# Editing a minibinder against a peroxiredoxin

A tyrosine sits just past a glycine-rich loop on this actinomycete peroxiredoxin, sharing the site with several phenylalanines and acidic residues. Our 64-residue minibinder meets that surface with two helices.

Target sequence: MIVTGKSQWNGSFFDGTGTLETVTSDTVPSTPYTFASRFEGAPGAIPEELLAAGHAGCYNHALANIARQQGVSVDSITTTAELTMGGDERGYSVDGIHLVVTATLPGIGVEQFDAIAEGARSGCAISKALRVPVTLDARLTA

Starting binder: QSIEEALDEIAEEVLKSMESAARFIARQPDLSPKERRRMARMFLRAIVNRAKRRLRLIRRRARQ

Predicted starting complex, target first:
């Protein structure tokens, strides 16, 4: 299966305008973004935010699959992916992603949960595609 | 690693990042003064946000 996202950009780096959209699912419509929305807090999309949201979703589904493989039930998983940008002599780049997770898995022990949560961090498809650190803070809730 | 060592590392990383960003910006051709300031703020925001995240983690560990 090919998963397709699309972006269009018109004009200069500082003064141009662009769009972002999901093509395969058509669930995120053509959404505007600019230098100001990306870097200065103005209204509009942020390209790195789509990566962060996708990573959080990938993480949740990987955690659920590992739980399934171990016969553990899942009530809920909530993940916030905190993507950090860095800047150096090579330019502006993604520096890392920190995953903050809360989950309810009935009957699970903390040690088993910690192992499942770590397996999802290292094993989810998007984590494996990234060359930057992915860190985890996972908590089991009632 | 002690809390004091972690704070020193953050300070050094911030200083290195600021110097590196300044050199990158200085090498960019044909930036107006306004564009140069916008790019500088772009990098500064990234550097500050990374430092804030590192400080948050230090505070969490200090409470344990």
């Amino acid at each position: 299966m090919i998963v397709t996202g699309k972006s269009q950009w018109n004009g200069s780096f500082f003064d141009g305008t662009g769009t972002l959209e999901t093509v395969t699912s058509d669930t995120v419509p053509s959404t505007p973004y600019t230098f100001a929305s990306r870097f200065e807090g103005a209204p509009g999309a942020i390209p790195e935010e789509l990566l962060a949201a996708g990573h959080a979703g990938c993480y949740n589904h990987a955690l659920a699959n590992i739980a399934r493989q171990q016969g553990v039930s899942v009530d809920s998983i909530t993940t916030t992916a905190e993507l950090t940008m860095g800047g150096d002599e090579r330019g502006y780049s993604v520096d890392g992603i920190h995953l903050v997770v809360t989950a309810t898995l009935p009957g699970i022990g903390v040690e088993q949960f910690d192992a499942i949560a770590e397996g999802a961090r290292s094993g989810c498809a998007i984590s494996k595609a990234l060359r930057v650190p992915v860190t985890l803070d996972a908590r089991l809730t009632a | 690693q002690s809390i004091e060592e972690a704070l020193d590392e953050i300070a050094e990383e911030v200083l290195k990042s600021m110097e590196s960003a300044a050199r990158f910006i200085a090498r960019q051709p044909d930036l107006s003064p306004k564009e140069r300031r916008r790019m500088a703020r772009m990098f500064l925001r990234a550097i500050v946000n990374r430092a804030k995240r590192r400080l948050r983690l230090i505070r969490r560990r200090a409470r344990q």

Nothing here has been assayed: every structure and every effect on binding is a model's prediction. Each mutant is made from the best design so far, the baseline, and compared with it. Edits always refer to the binder.

1. Q: S20G removes a helix 1 serine that rests against target Asp88 and hydrogen-bonds to Glu89. Is this mutant predicted to bind more strongly or weakly than the baseline? A: More strongly, and it becomes the baseline. Gly20 only grazes those residues, while binder Ala46 gains contact with target Tyr92. Losing the side chain may let the helices settle closer.

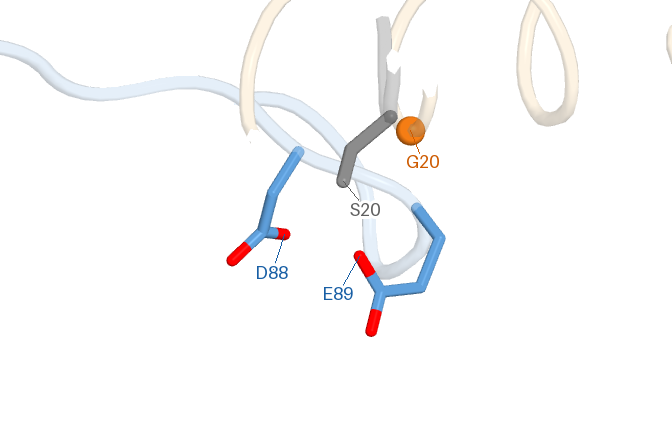
S20G beside target Asp88 and Glu89, with the old side chain gray, the new residue orange and the target blue. These views use one predicted model apiece and draw its polar contacts as dashes; the description keeps to bonds found in a majority of the models.

2. Q: S17D, R27V and E35R change a serine grazing target Gly87 and Asp88, an arginine bonded to Glu89's backbone, and a glutamate against Phe14. Is the mutant worth pursuing? A: No, predicted binding is far worse. No reliable pose emerges, so contacts cannot explain the loss.

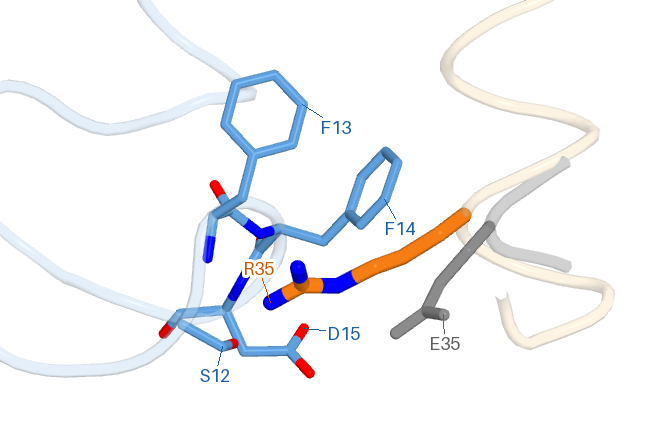
E35R, overlaid on the earlier pose, near target Phe13, Phe14 and Asp15.

3. Q: R38K and R50K replace helix 2 arginines salt-bridged to target Glu40 and Asp95, respectively. How does modelled binding compare with the baseline? A: It is comparable, and the baseline stays. Lys38 loses its bridge but still lies against target Phe14 and Phe35, while Lys50 keeps its bridge.

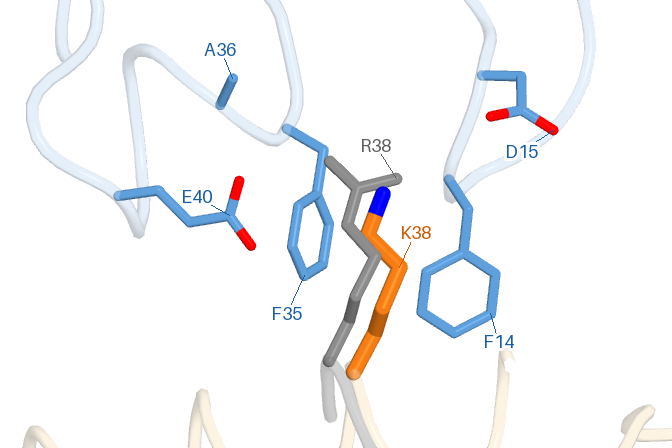
R38K among target Phe14, Asp15, Phe35 and Glu40.

4. Q: R27H, M39E and R60Y alter the arginine bonded to target Glu89, a methionine against Phe13 and Phe14, and an arginine without a steady partner. Is predicted binding stronger or weaker? A: Weaker. The pose shifts: Tyr60 meets target Thr135 and Leu136, while binder His27 and Phe24 let go of the Glu89 loop. Placing charged Glu39 against an aromatic ring may also be costly.

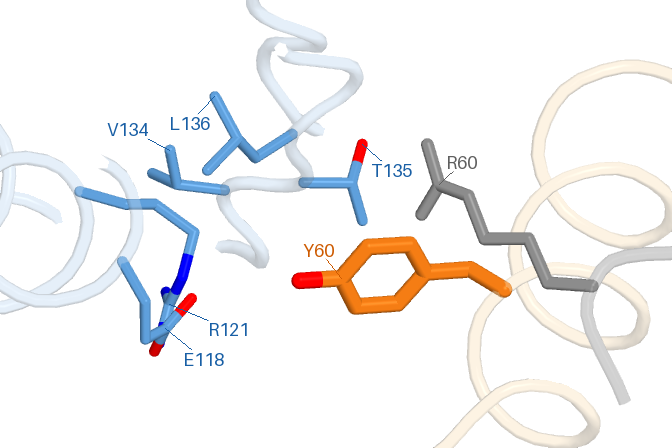
R60Y near target Thr135 and Leu136, with the old binder overlaid on the new pose.

5. Q: R53K changes a helix 2 arginine that pairs with target Glu82 and leans on His98. Is it worth pursuing? A: Not for binding, which is predicted to be unchanged. Lysine keeps both contacts, so either positive group seems to serve.

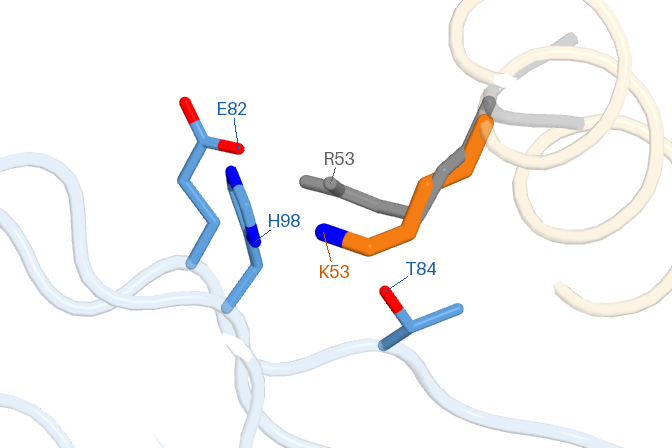
R53K with target Glu82, Thr84 and His98.

6. Q: A46L, R50K and L57I change, along helix 2, an alanine against target Met85, Gly86 and Tyr92, the arginine paired with Asp95, and a leucine with no steady contact. How does the mutant compare? A: It is predicted to bind better, and all three edits carry forward. Leu46 reaches target Phe39 instead of Tyr92, Lys50 keeps the bridge, and Ile57 remains unengaged. Added hydrophobic packing by Leu46 is a plausible cause, though it is not tested alone.

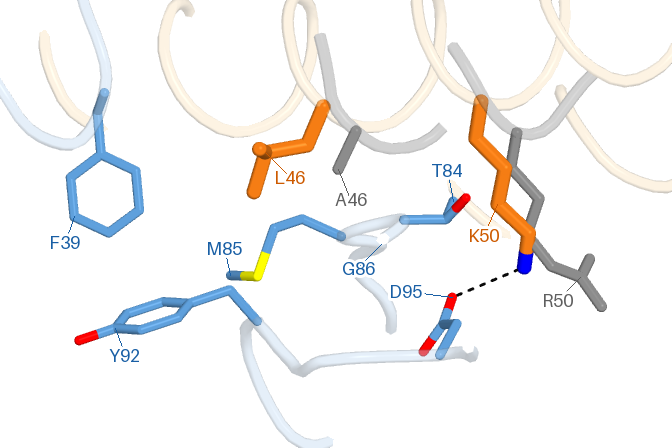
A46L and R50K with target Phe39, Met85, Tyr92 and Asp95.

7. Q: L31R and I47M replace a loop leucine skimming target Phe14 and a helix 2 isoleucine skimming Gly87. Is computed binding stronger or weaker? A: Far weaker. Both new residues remain marginal, and contacts along the target's strands change only modestly, which hardly explains the drop. Perhaps the originals support the binder's own fold.

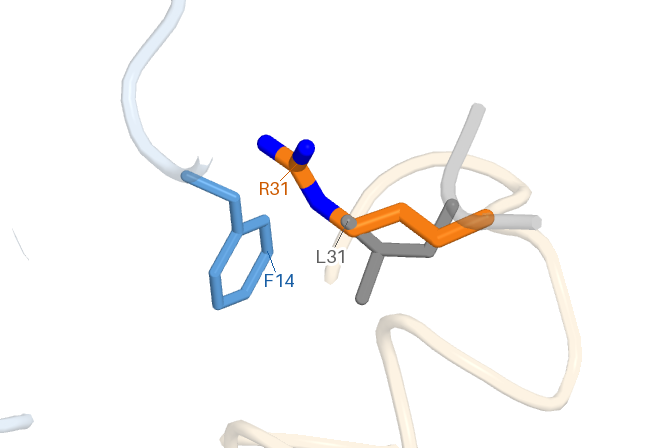
L31R beside target Phe14.

8. Q: A21N, F24W and R45L alter an alanine grazing target Asp88 and Glu89, a phenylalanine lying across Glu89, Arg90 and Gly91, and an arginine bonded to Phe39's backbone. Is this worth pursuing? A: No, it is expected to bind far worse. Asn21 bonds to target Asp88's backbone and Trp24 keeps the loop contacts, but Leu45 cannot supply arginine's hydrogen bond. That loss, or crowding at the loop, may be responsible.

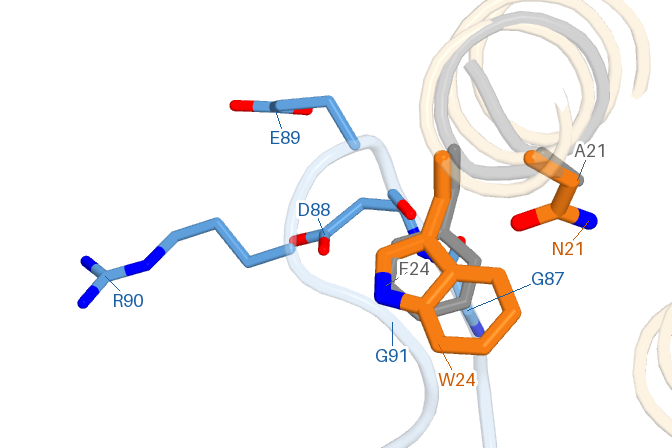
F24W and A21N along target Gly87 through Tyr92.

9. Q: R23K and R53V replace one arginine brushing target Glu89 and another engaging Glu82 and His98. How does predicted binding compare? A: It is about level. Lys23 has no steady partner and Val53 merely brushes target Thr84. Binder Arg56 takes over the Glu82 salt bridge, possibly compensating.

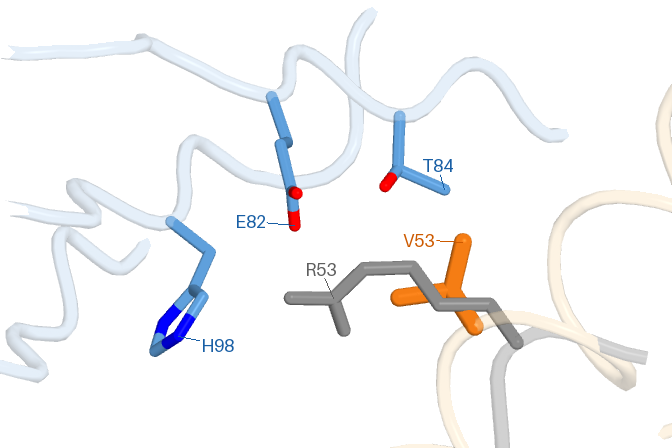
R53V near target Glu82, Thr84 and His98.

10. Q: E35Q and R53H change the glutamate against target Phe14, close to Asp15, and the arginine paired with Glu82. Is the mutant a stronger or weaker predicted binder? A: Stronger, and it becomes the baseline. Gln35 keeps its contact without the like charge, while His53 hydrogen-bonds to target Glu82 and touches Thr84. Binder Ile57, Arg60 and Arg61 now engage target His98, Glu82 and Asp137, respectively, suggesting a better-seated helix end. Either edit could contribute.

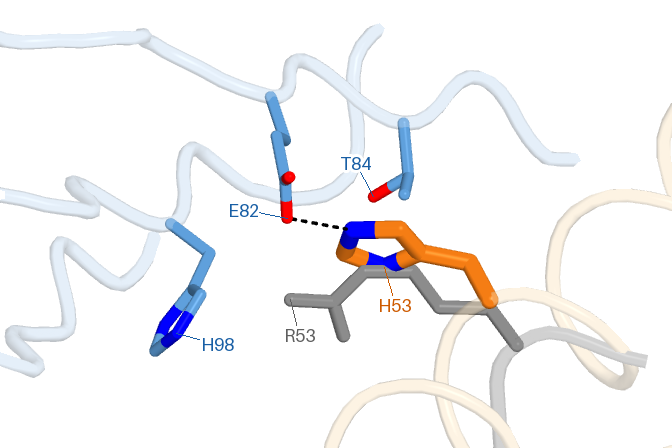
R53H with target Glu82, Thr84 and His98.

11. Q: S17D alone replaces the helix 1 serine grazing target Gly87 and Asp88. Is it worth pursuing? A: Not for binding, which is modelled as unchanged. Asp17 sits near the like-charged target Asp88, apparently at little cost. This hints that mutant 2 suffers from its other edits, although the baseline differs.

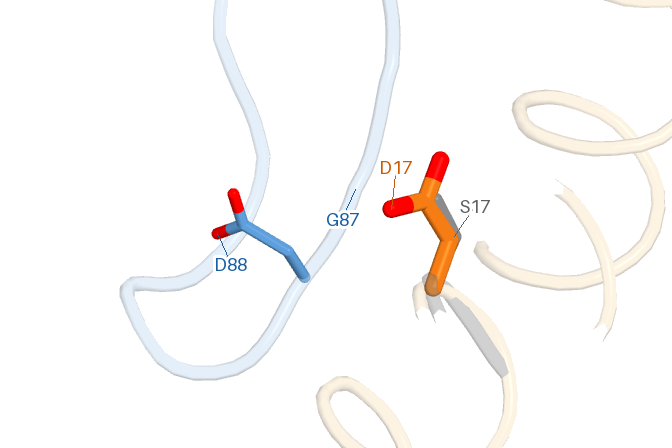
S17D beside target Gly87 and Asp88.

12. Q: E12A, S17D and Q35E change a glutamate with no steady contact, that same serine, and the glutamine on target Phe14. How does the mutant compare? A: It is predicted to bind comparably. Ala12 stays unengaged, and both new acids sit near target aspartates. Since restoring Glu35 seems harmless, His53 is the likelier source of mutant 10's gain.

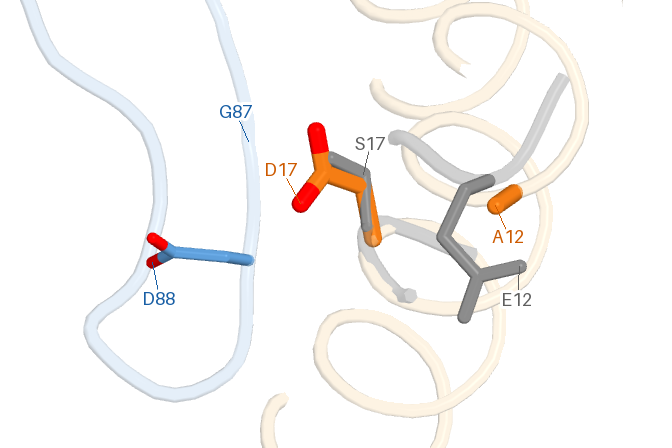
S17D and E12A, with target Gly87 and Asp88.

13. Q: F24S and M42K replace the ring on the target's Glu89 loop and a methionine nestled among Phe35, Phe39 and Tyr92. Is predicted binding stronger or weaker? A: Far weaker. Ser24 scarcely reaches the loop, and binder Lys42 and Phe43 both lose target Tyr92. Lost packing and a charge among aromatic rings could each hurt.

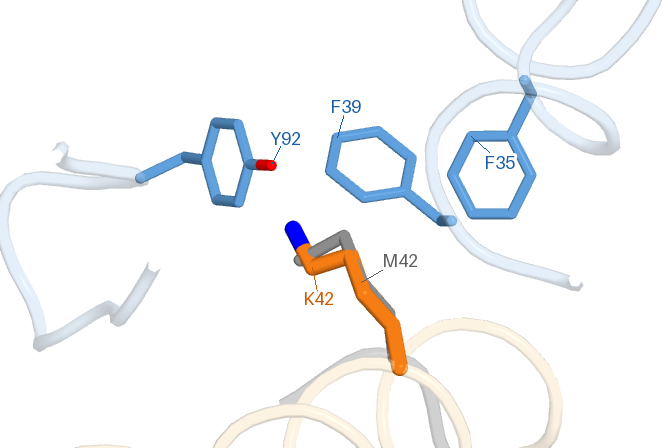
M42K among target Phe35, Phe39 and Tyr92.

14. Q: S17V, F43M and R61V alter the serine near target Asp88, a phenylalanine against Gly87, Gly91 and Tyr92, and the arginine paired with Asp137. Is this worth pursuing? A: No, computed binding is worse. Val17 touches target Asp88 and Met43 keeps the ring's partners, but Val61 loses the salt bridge. That may matter, as may trading a flat ring for a flexible chain.

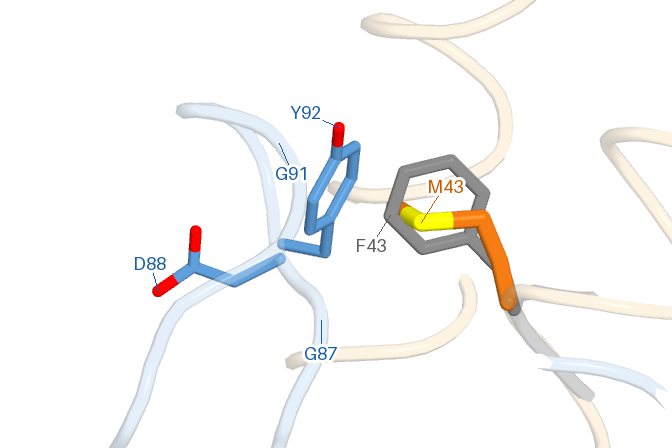
F43M with target Gly87, Gly91 and Tyr92.

15. Q: R60Y replaces an arginine near the end of helix 2, now paired with target Glu82. How does predicted binding compare? A: It is on par, and the baseline stays. Tyr60 rests on target Asp137 while binder Arg56 picks up Glu82, again suggesting that nearby arginines can cover for each other.

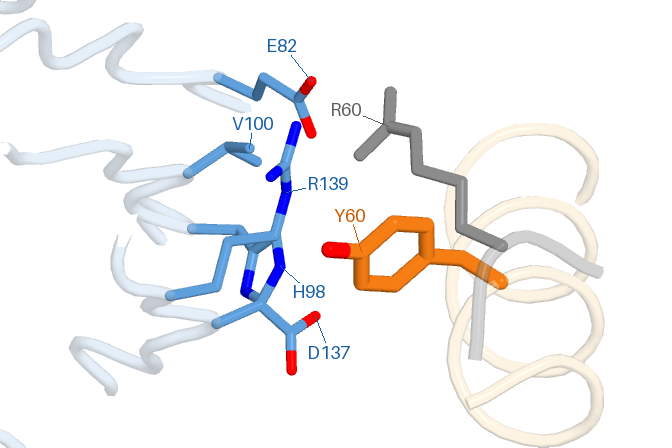
R60Y near target Glu82, His98 and Asp137.

16. Q: F24R, L46S and R61Y change the ring on the target's Glu89 loop, the leucine against Phe39, Met85 and Gly86, and Asp137's arginine partner. Is modelled binding stronger or weaker? A: Far weaker. There is no trustworthy pose to inspect, but making two hydrophobic contact residues polar is a plausible cause.

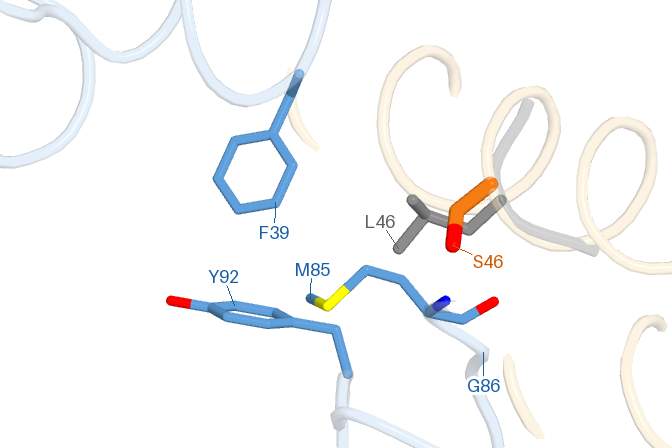
L46S, overlaid on the earlier pose, near target Phe39, Met85, Gly86 and Tyr92.

17. Q: F43G, R45L and I57M replace the ring against target Tyr92, the arginine bonded to Phe39's backbone, and the isoleucine on His98. Is this worth pursuing? A: No, predicted binding is far worse. Met57 keeps its contact, but Gly43 has no steady partner, Leu45 loses the hydrogen bond, and binder Leu46 parts from target Phe39. The middle of the interface probably loosens.

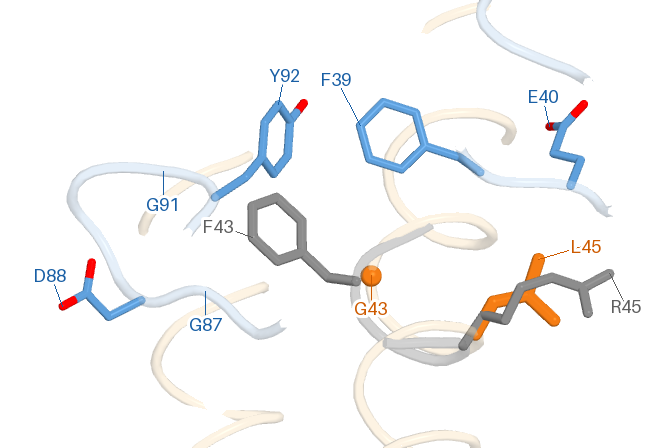
F43G and R45L with target Phe39, Glu40, Gly87 and Tyr92.

The best design is mutant 10, carrying S20G, E35Q, A46L, R50K, R53H and L57I. It is predicted to bind far better than the start, with a confidently modelled interface.

Final binder: QSIEEALDEIAEEVLKSMEGAARFIARQPDLSPKQRRRMARMFLRLIVNKAKHRLRIIRRRARQ

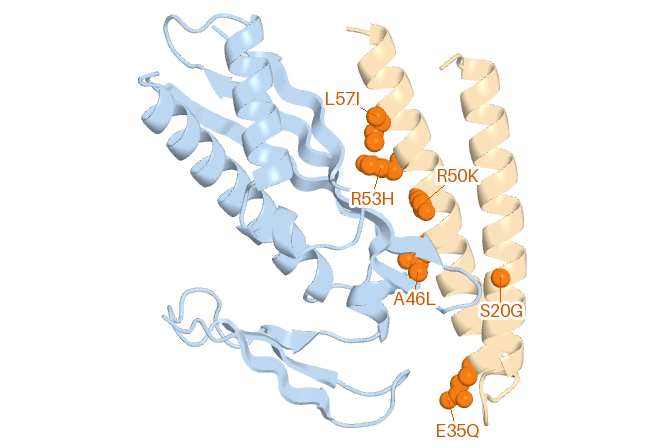
The final complex, with the target pale blue, the binder pale orange and side chains that differ from the start as orange spheres.

The predictions favor a hydrophobic center: binder Met42, Phe43 and Leu46 against the patch formed by target Phe35, Phe39, Met85 and Tyr92, with binder Met39 on target Phe14. Along the target's Glu89 loop, they favor tiny Gly20, aromatic Phe24 and a hydrogen bond from Arg27.

Around that center, they favor binder Arg45 bonding to the target's backbone, histidine at 53, and positive side chains facing target Glu82, Asp95 and Asp137. Binder positions 17, 38, 50 and 60 tolerate some variation. Mutants that put charge at 24, 39 or 42, remove the rings at 24 or 43, place leucine at 45, or change Leu31 and Ile47 all fare worse in the model. Those edits look best avoided, though each appears only in combination with others.